# A minibinder against an HTH cro/C1-type domain-containing protein

Target sequence: MASIQFITDEHGKKQAVILPMDEYERLLAAADHDEDYQTIPYTAGPNDDETIPHEVVSIMVDDEVSLQAAWRIYRGLSQAEVAEKLGIKQAAVSQFEKSDRPRKATVEKLAALYDCQVSQLVLD

Starting binder, 91 residues: PSEEEIVREKLERRLRRELGSKKRRQIAAYAFVRMMKKLGMTIEEQLEIVEDPRLKTGGKMVEYLRPRMKSEEEYERYKKFIKYVFGPNFR

Modelled complex:
Amino acid sequence: MASIQFITDEHGKKQAVILPMDEYERLLAAADHDEDYQTIPYTAGPNDDETIPHEVVSIMVDDEVSLQAAWRIYRGLSQAEVAEKLGIKQAAVSQFEKSDRPRKATVEKLAALYDCQVSQLVLD
Amino acid sequence: PSEEEIVREKLERRLRRELGSKKRRQIAAYAFVRMMKKLGMTIEEQLEIVEDPRLKTGGKMVEYLRPRMKSEEEYERYKKFIKYVFGPNFR
């Protein structure tokens, strides 16, 4: 690691940093690099199915619903139909569709039900 | 590409600084473009916001758009959805 020095005030609070010019230029390039998008040769990998269909995104945004709810709507299913197919109460379907962090087991069942990949049902 | 696609692509690139997830960036960009369109903004007005270096976060963009919204209820609805898309790093 290049030597990094700090300028501190009389209370010990760091006010400034001194670093080699090449490190400064590297940090600036990293901060501003997002304008230089390059086309990288694409080879299909194990995550190719992470792309969420445009229609699902459209439903999600236009109806302001969760990703899981958008998939259900995209497949033409009601919450009651999903509840019946999963053997659970409709209130439970409503509850996990409002959750920021649905259980992994639930997402796996939904992926099978909606005929999609688990990665397509979660934002992370 | 259409003018909407241009705005969305530029916004998606800006969001790389805030959102590491490609899914979140795509959804967020789509959401903001649809929001700005529903608010009656021209493409030029949308680009001004997307390219404004002072509007670095999703939260700042929502706050900047607040004066164009019809009600506090509409503002809270948009904000709630953007919070959901951005997740724990929403600022």
């Amino acid at each position: 690691m290049a030597s990094i020095q700090f300028i501190t005030d009389e209370h010990g609070k760091k006010q400034a940093v001194i670093l080699p010019m090449d490190e400064y230029e590297r940090l600036l390039a990293a901060a501003d690099h997002d304008e230089d998008y390059q086309t990288i040769p694409y080879t299909a990998g194990p995550n190719d199915d992470e792309t969420i269909p445009h229609e699902v995104v459209s439903i999600m945004v236009d109806d302001e619903v969760s990703l899981q709810a958008a998939w259900r709507i995209y497949r033409g299913l009601s919450q009651a139909e999903v509840a019946e197919k999963l053997g659970i109460k409709q209130a439970a379907v409503s509850q996990f569709e409002k959750s920021d962090r649905p259980r992994k087991a639930t997402v796996e069942k939904l992926a099978a039900l909606y005929d999609c990949q688990v990665s397509q049902l979660v934002l992370d | 590409p259409s003018e909407e696609e241009i705005v969305r692509e530029k916004l998606e690139r800006r969001l790389r600084r805030e959102l590491g997830s490609k899914k979140r960036r795509q959804i967020a960009a789509y959401a903001f473009v649809r929001m700005m369109k529903k608010l009656g903004m021209t493409i030029e007005e949308q680009l001004e916001i997307v390219e404004d270096p002072r509007l670095k976060t999703g939260g700042k963009m929502v706050e900047y758009l607040r004066p164009r919204m019809k009600s506090e209820e509409e503002y809270e609805r948009y904000k709630k959805f953007i919070k959901y898309v951005f997740g724990p790093n929403f600022r």

The site on this HTH cro/C1-type protein is a hydrophobic patch (Ile52, Val57, Met60, Val61, Leu123) edged by acidic residues (Asp62, Glu64, Asp124). The starting binder covers it with helix 2, which carries Lys23, Arg24, Ile27, Tyr30, Ala31 and Arg34, and helix 5, which carries Arg77, Phe81 and Tyr84. All structures and binding outcomes here are computed, not measured.

## Helix 1 and the helix 5 edge

The first candidate changes arginine 16 to alanine and tyrosine 84 to threonine, and is predicted to hold the target about as tightly as the starting design. Helix 1 loses Arg16's packing on target Tyr37. Tyr84 lay against target Met60, Ser66 and Leu123 and hydrogen-bonded to the Leu67 backbone, whereas threonine only grazes Leu123. The pose shifts and binder Gln26 reaches target Ile52 and Val57, perhaps compensating. Only improvements carry forward, so the start remains the incumbent.

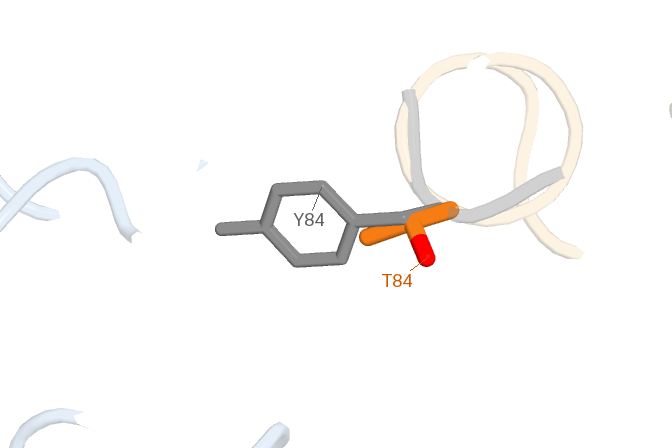
Tyrosine 84 to threonine, with the old side chain gray and the new one orange; target residues, when near enough to draw, are blue. In every panel, a dashed line is a polar contact in that particular model; the text follows the consensus of the predictions, so the two can differ.

The arginine 13 to glutamate variant is expected to bind about equally well. This helix 1 arginine only brushed target Tyr37, and glutamate finds no lasting partner, which may explain why charge reversal is tolerated.

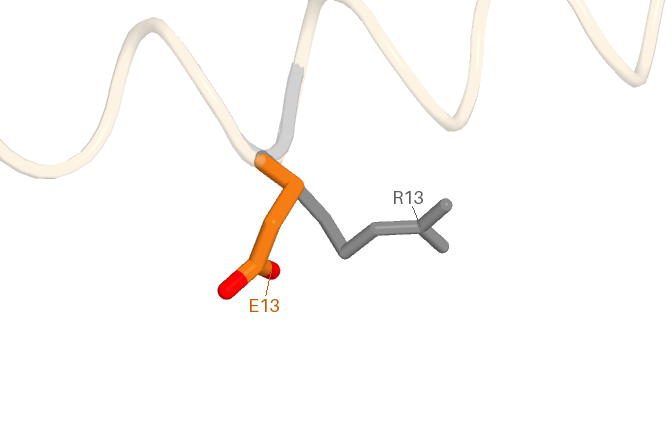
Arginine 13 to glutamate, with no target residue near enough to draw.

For tyrosine 84 to leucine, the computed effect on binding is flat. Leucine gives up the ring's packing and hydrogen bond and just reaches target Asp100 and Leu123. Binder Gln26 again engages, and binder Lys22 meets target Thr51, possibly offsetting the loss.

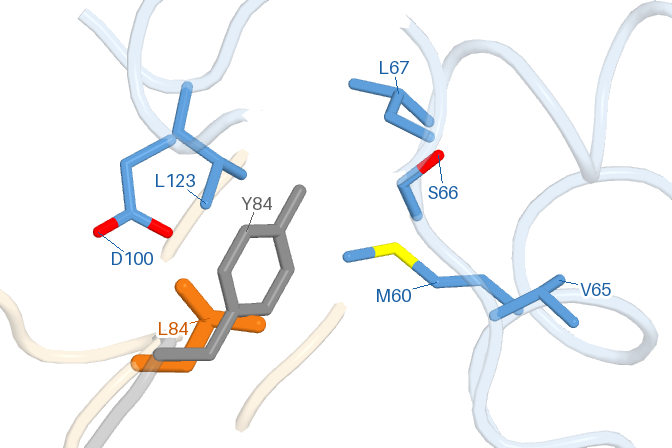
Tyrosine 84 to leucine, beside target Met60, Ser66, Leu67, Asp100 and Leu123.

With arginine 17 to lysine, the modelled binder seems to bind about as strongly as the incumbent. This helix 1 position keeps its charge and trades a faint contact with target Asp34 for packing on Thr39.

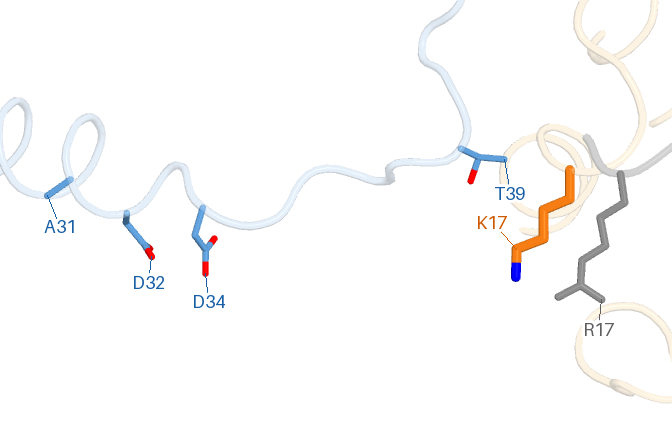
Arginine 17 to lysine, near target Asp32, Asp34 and Thr39.

## Helix 2 and its surroundings

In the modelled complex, arginine 17 to tyrosine with arginine 24 to glutamate binds far less favorably than the incumbent. No reliable pose emerges, so only the old contacts can guide us. Arg17 skimmed target Asp34, while Arg24 lay on target Leu123 and formed a salt bridge with Asp124. Glutamate facing that aspartate would plausibly be repelled, but the tyrosine may share the blame.

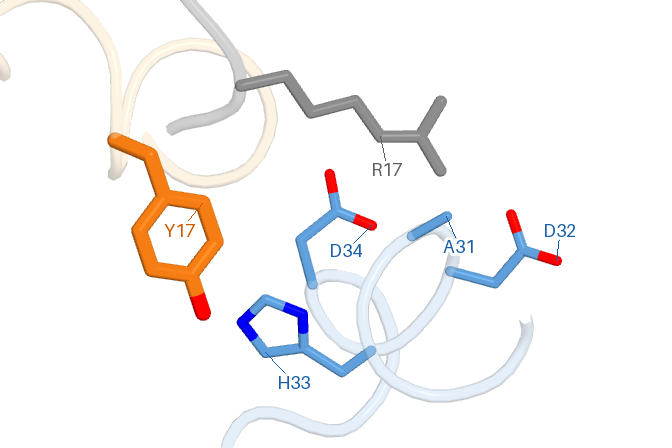
Arginine 17 to tyrosine, laid onto the earlier pose near target Ala31, Asp32, His33 and Asp34.

With arginine 13 to glutamate and lysine 22 to arginine, the predicted grip is about the same. Glu13 again has no partner. At the start of helix 2, Arg22 forms a salt bridge with target Asp49 where lysine made no stable contact, and binder Arg91 meets target Tyr37. New contacts alone evidently guarantee no gain.

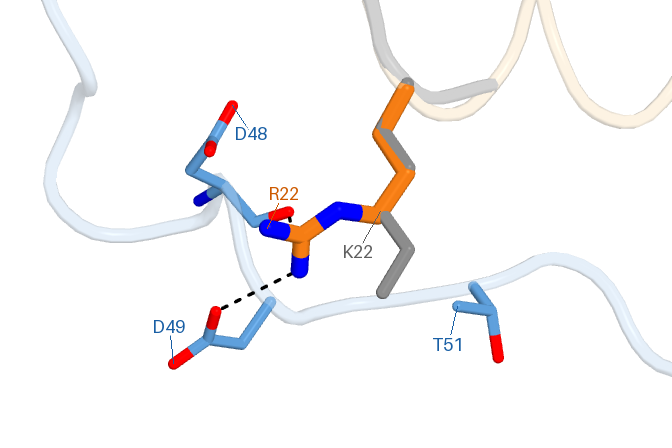
Lysine 22 to arginine, beside target Asp48, Asp49 and Thr51.

After isoleucine 43 to valine, the binder is predicted to hold on about as tightly as the incumbent. The pose shifts, but neither side chain at this helix 3 position engages the target.

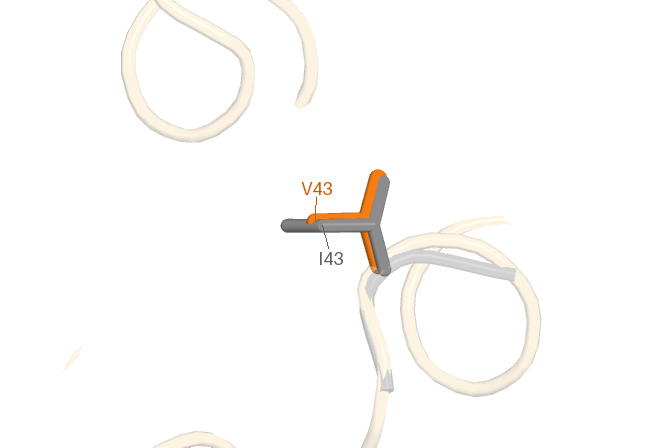
Isoleucine 43 to valine, with no target residue within drawing range.

The candidate with tyrosine 30 to valine and tyrosine 84 to phenylalanine is expected to bind worse. Val30 still touches target His54 and Val57, though with a smaller side chain. Phe84 keeps only target Leu123 and lacks the hydroxyl for a hydrogen bond, and binder Ala31 leaves target Val61. Thinner packing is a plausible cause, but neither mutation is isolated.

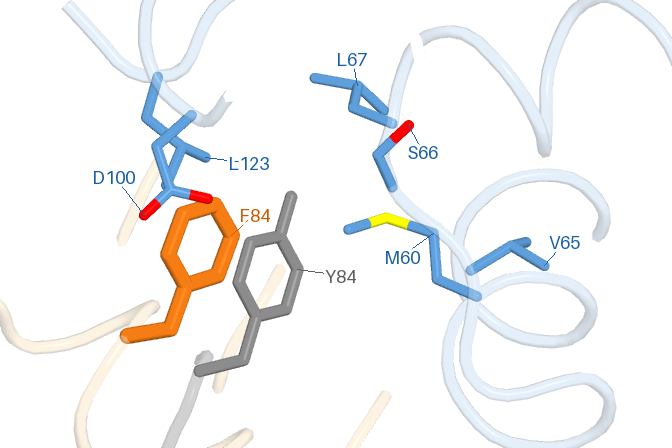
Tyrosine 84 to phenylalanine, beside target Met60, Ser66, Leu67 and Leu123.

For arginine 17 to phenylalanine with lysine 23 to tyrosine, the computed effect on binding is negative. Phe17 only skims target residues 37 to 40. Lys23 hydrogen-bonded to the backbone of target Ser119 and Val122; tyrosine keeps the Ile52 contact but turns to Glu50 and Thr51. Binder Arg24 also loses its salt bridge with target Asp124, and either polar loss could matter.

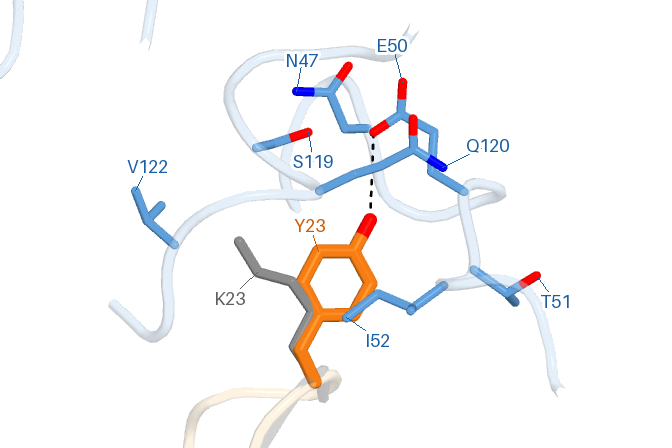
Lysine 23 to tyrosine, among target Glu50, Thr51, Ile52, Ser119 and Val122.

## The flanks and the hydrophobic patch

The arginine 13 to methionine variant seems, by prediction, to bind about as strongly as the incumbent. As with glutamate, only a glancing contact with target Tyr37 disappears.

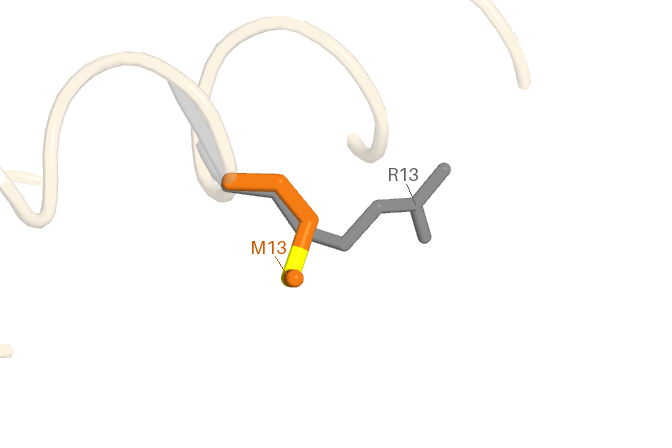
Arginine 13 to methionine, with no target residue close enough to show.

In the modelled complex, tyrosine 84 to alanine binds less favorably than the incumbent. Alanine loses all of tyrosine's target contacts, and a new hydrogen bond from binder Gln26 to target Ile52 does not make up for it. The tolerated threonine and leucine still reached target Leu123, suggesting that this position needs some bulk, though not necessarily a ring.

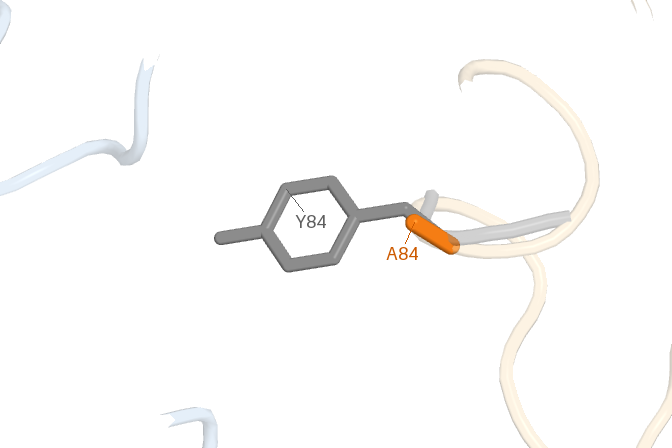
Tyrosine 84 to alanine, with no target residue near enough to draw.

With arginine 34 to phenylalanine and phenylalanine 81 to alanine, the predicted grip is worse. Phe34 rests against target Val61 and Asp62 but cannot keep the salt bridge to the latter. Ala81 abandons the ring's packing on target Met60, Val61 and Glu64. A charge pair and hydrophobic cover go together, so their costs cannot be separated.

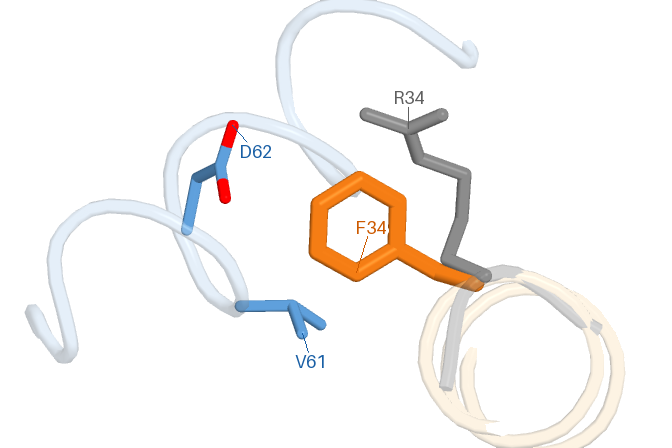
Arginine 34 to phenylalanine, beside target Val61 and Asp62.

## The entrance to helix 2

After glycine 20 to proline and lysine 22 to arginine, the binder is predicted to hold on far more tightly than the incumbent. Neither old residue had a stable partner. Now Pro20, in the loop before helix 2, sits against target Tyr42, while Arg22 lies along target Asp49 and Thr51. In the shifted pose, the backbones of binder Arg22 and Lys23 hydrogen-bond to those of target Asp48 and Glu50. Binder Arg8 reaches target His54, while binder Tyr84 releases target Ser66 and Leu67.

Proline may stiffen the loop into a shape suited to this backbone pairing. Arg22 brought no gain alongside Glu13, which suggests the proline matters, but it may need the arginine too. This candidate becomes the incumbent, and both mutations carry forward.

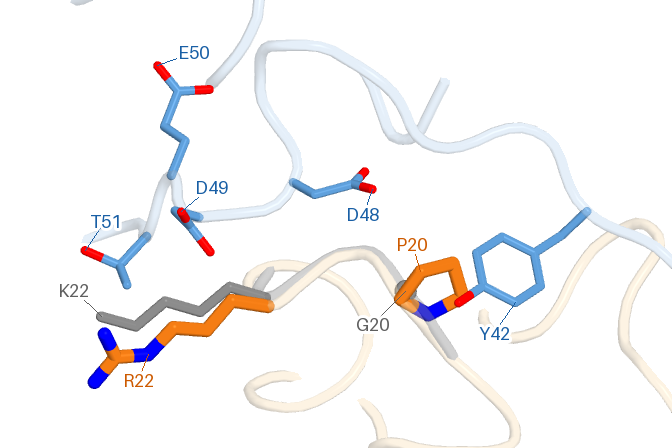
Glycine 20 to proline and lysine 22 to arginine, with target Tyr42 and Asp48 through Thr51.

The lysine 23 to histidine variant is expected to bind worse than this new incumbent. Histidine still hydrogen-bonds to the backbone of target Glu50, Ser119 and Val122, but neighboring binder Arg22 loses target Asp48 and Thr51, and binder Arg8 leaves target His54. As with tyrosine here, a ring may be a poor substitute for lysine's flexible reach and positive charge.

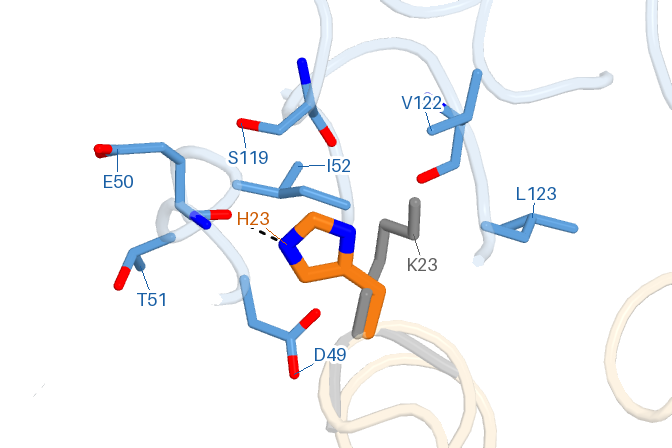
Lysine 23 to histidine, among target Glu50, Ile52, Ser119, Val122 and Leu123.

## The binder's tail and helix 5

For arginine 91 to glutamate, the computed effect on binding is strongly negative. The terminal arginine only brushed target Glu35, Gln38 and Thr39. Glutamate makes no lasting contact, and binder Arg22 slips off target Asp49. These small changes do not explain so large a drop, though repulsion from the acidic target may contribute.

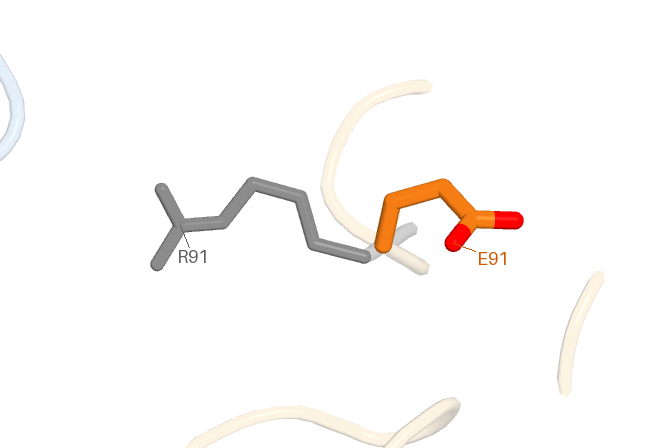
Arginine 91 to glutamate, with no target residue close enough to show.

With tyrosine 84 to lysine, the modelled binder seems to bind more strongly than the incumbent, and replaces it. Tyrosine rested on target Met60 and Leu123, whereas lysine only grazes Asp100 and Leu123, and binder Arg34 leaves target Val61. The contacts do not account for the gain; longer-range attraction to target Asp100 is one possibility.

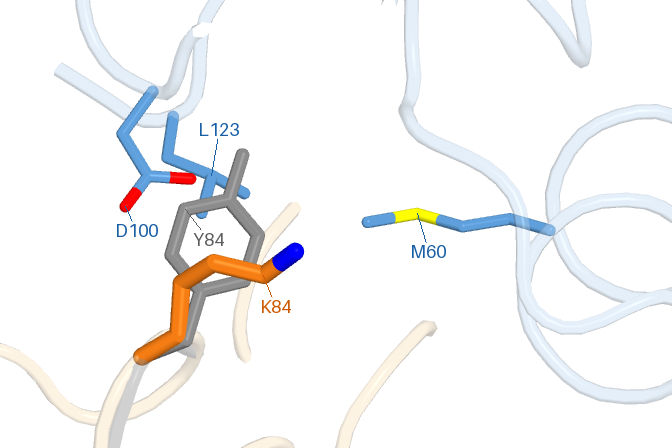
Tyrosine 84 to lysine, near target Met60, Asp100 and Leu123.

## The whole interface

The best design overall carries glycine 20 to proline, lysine 22 to arginine and tyrosine 84 to lysine, and is predicted to bind far better than the start, with a confidently modelled interface.

Final sequence: PSEEEIVREKLERRLRRELPSRKRRQIAAYAFVRMMKKLGMTIEEQLEIVEDPRLKTGGKMVEYLRPRMKSEEEYERYKKFIKKVFGPNFR

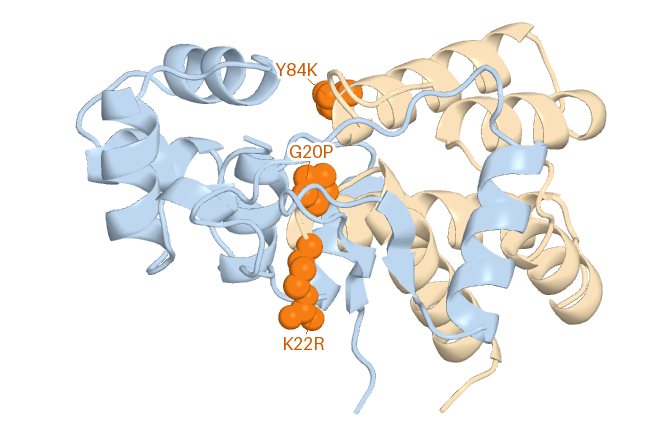
The final complex, with the target pale blue, the binder pale orange and the side chains that differ from the start as orange spheres.

The predictions favor a binder with a hydrophobic center and a positive rim. Binder Ile27, Tyr30, Ala31 and Phe81 cover the target patch around Val57, Met60 and Val61, while binder Arg24, Arg34, Lys56 and Arg77 pair with target Asp124, Asp62, Asp34 and Glu64, respectively. These roles rest on modelled contacts and, for some, paired mutations.

At the entrance to helix 2, the predictions favor Pro20 together with Arg22, laying the binder's backbone along the target loop at Asp48 to Glu50, and lysine at binder position 23 to reach the backbone of target Ser119 and Val122. Binder position 84 does best with lysine, and 91 prefers arginine to glutamate, while 13 and 43 tolerate the changes tried. The predictions disfavor rings at 23, alanine at 84 and an acid at 91. On the weaker evidence of paired mutations, they also argue against an acid at 24, shrinking the aromatics at 30 or 81, and removing the charge at 34.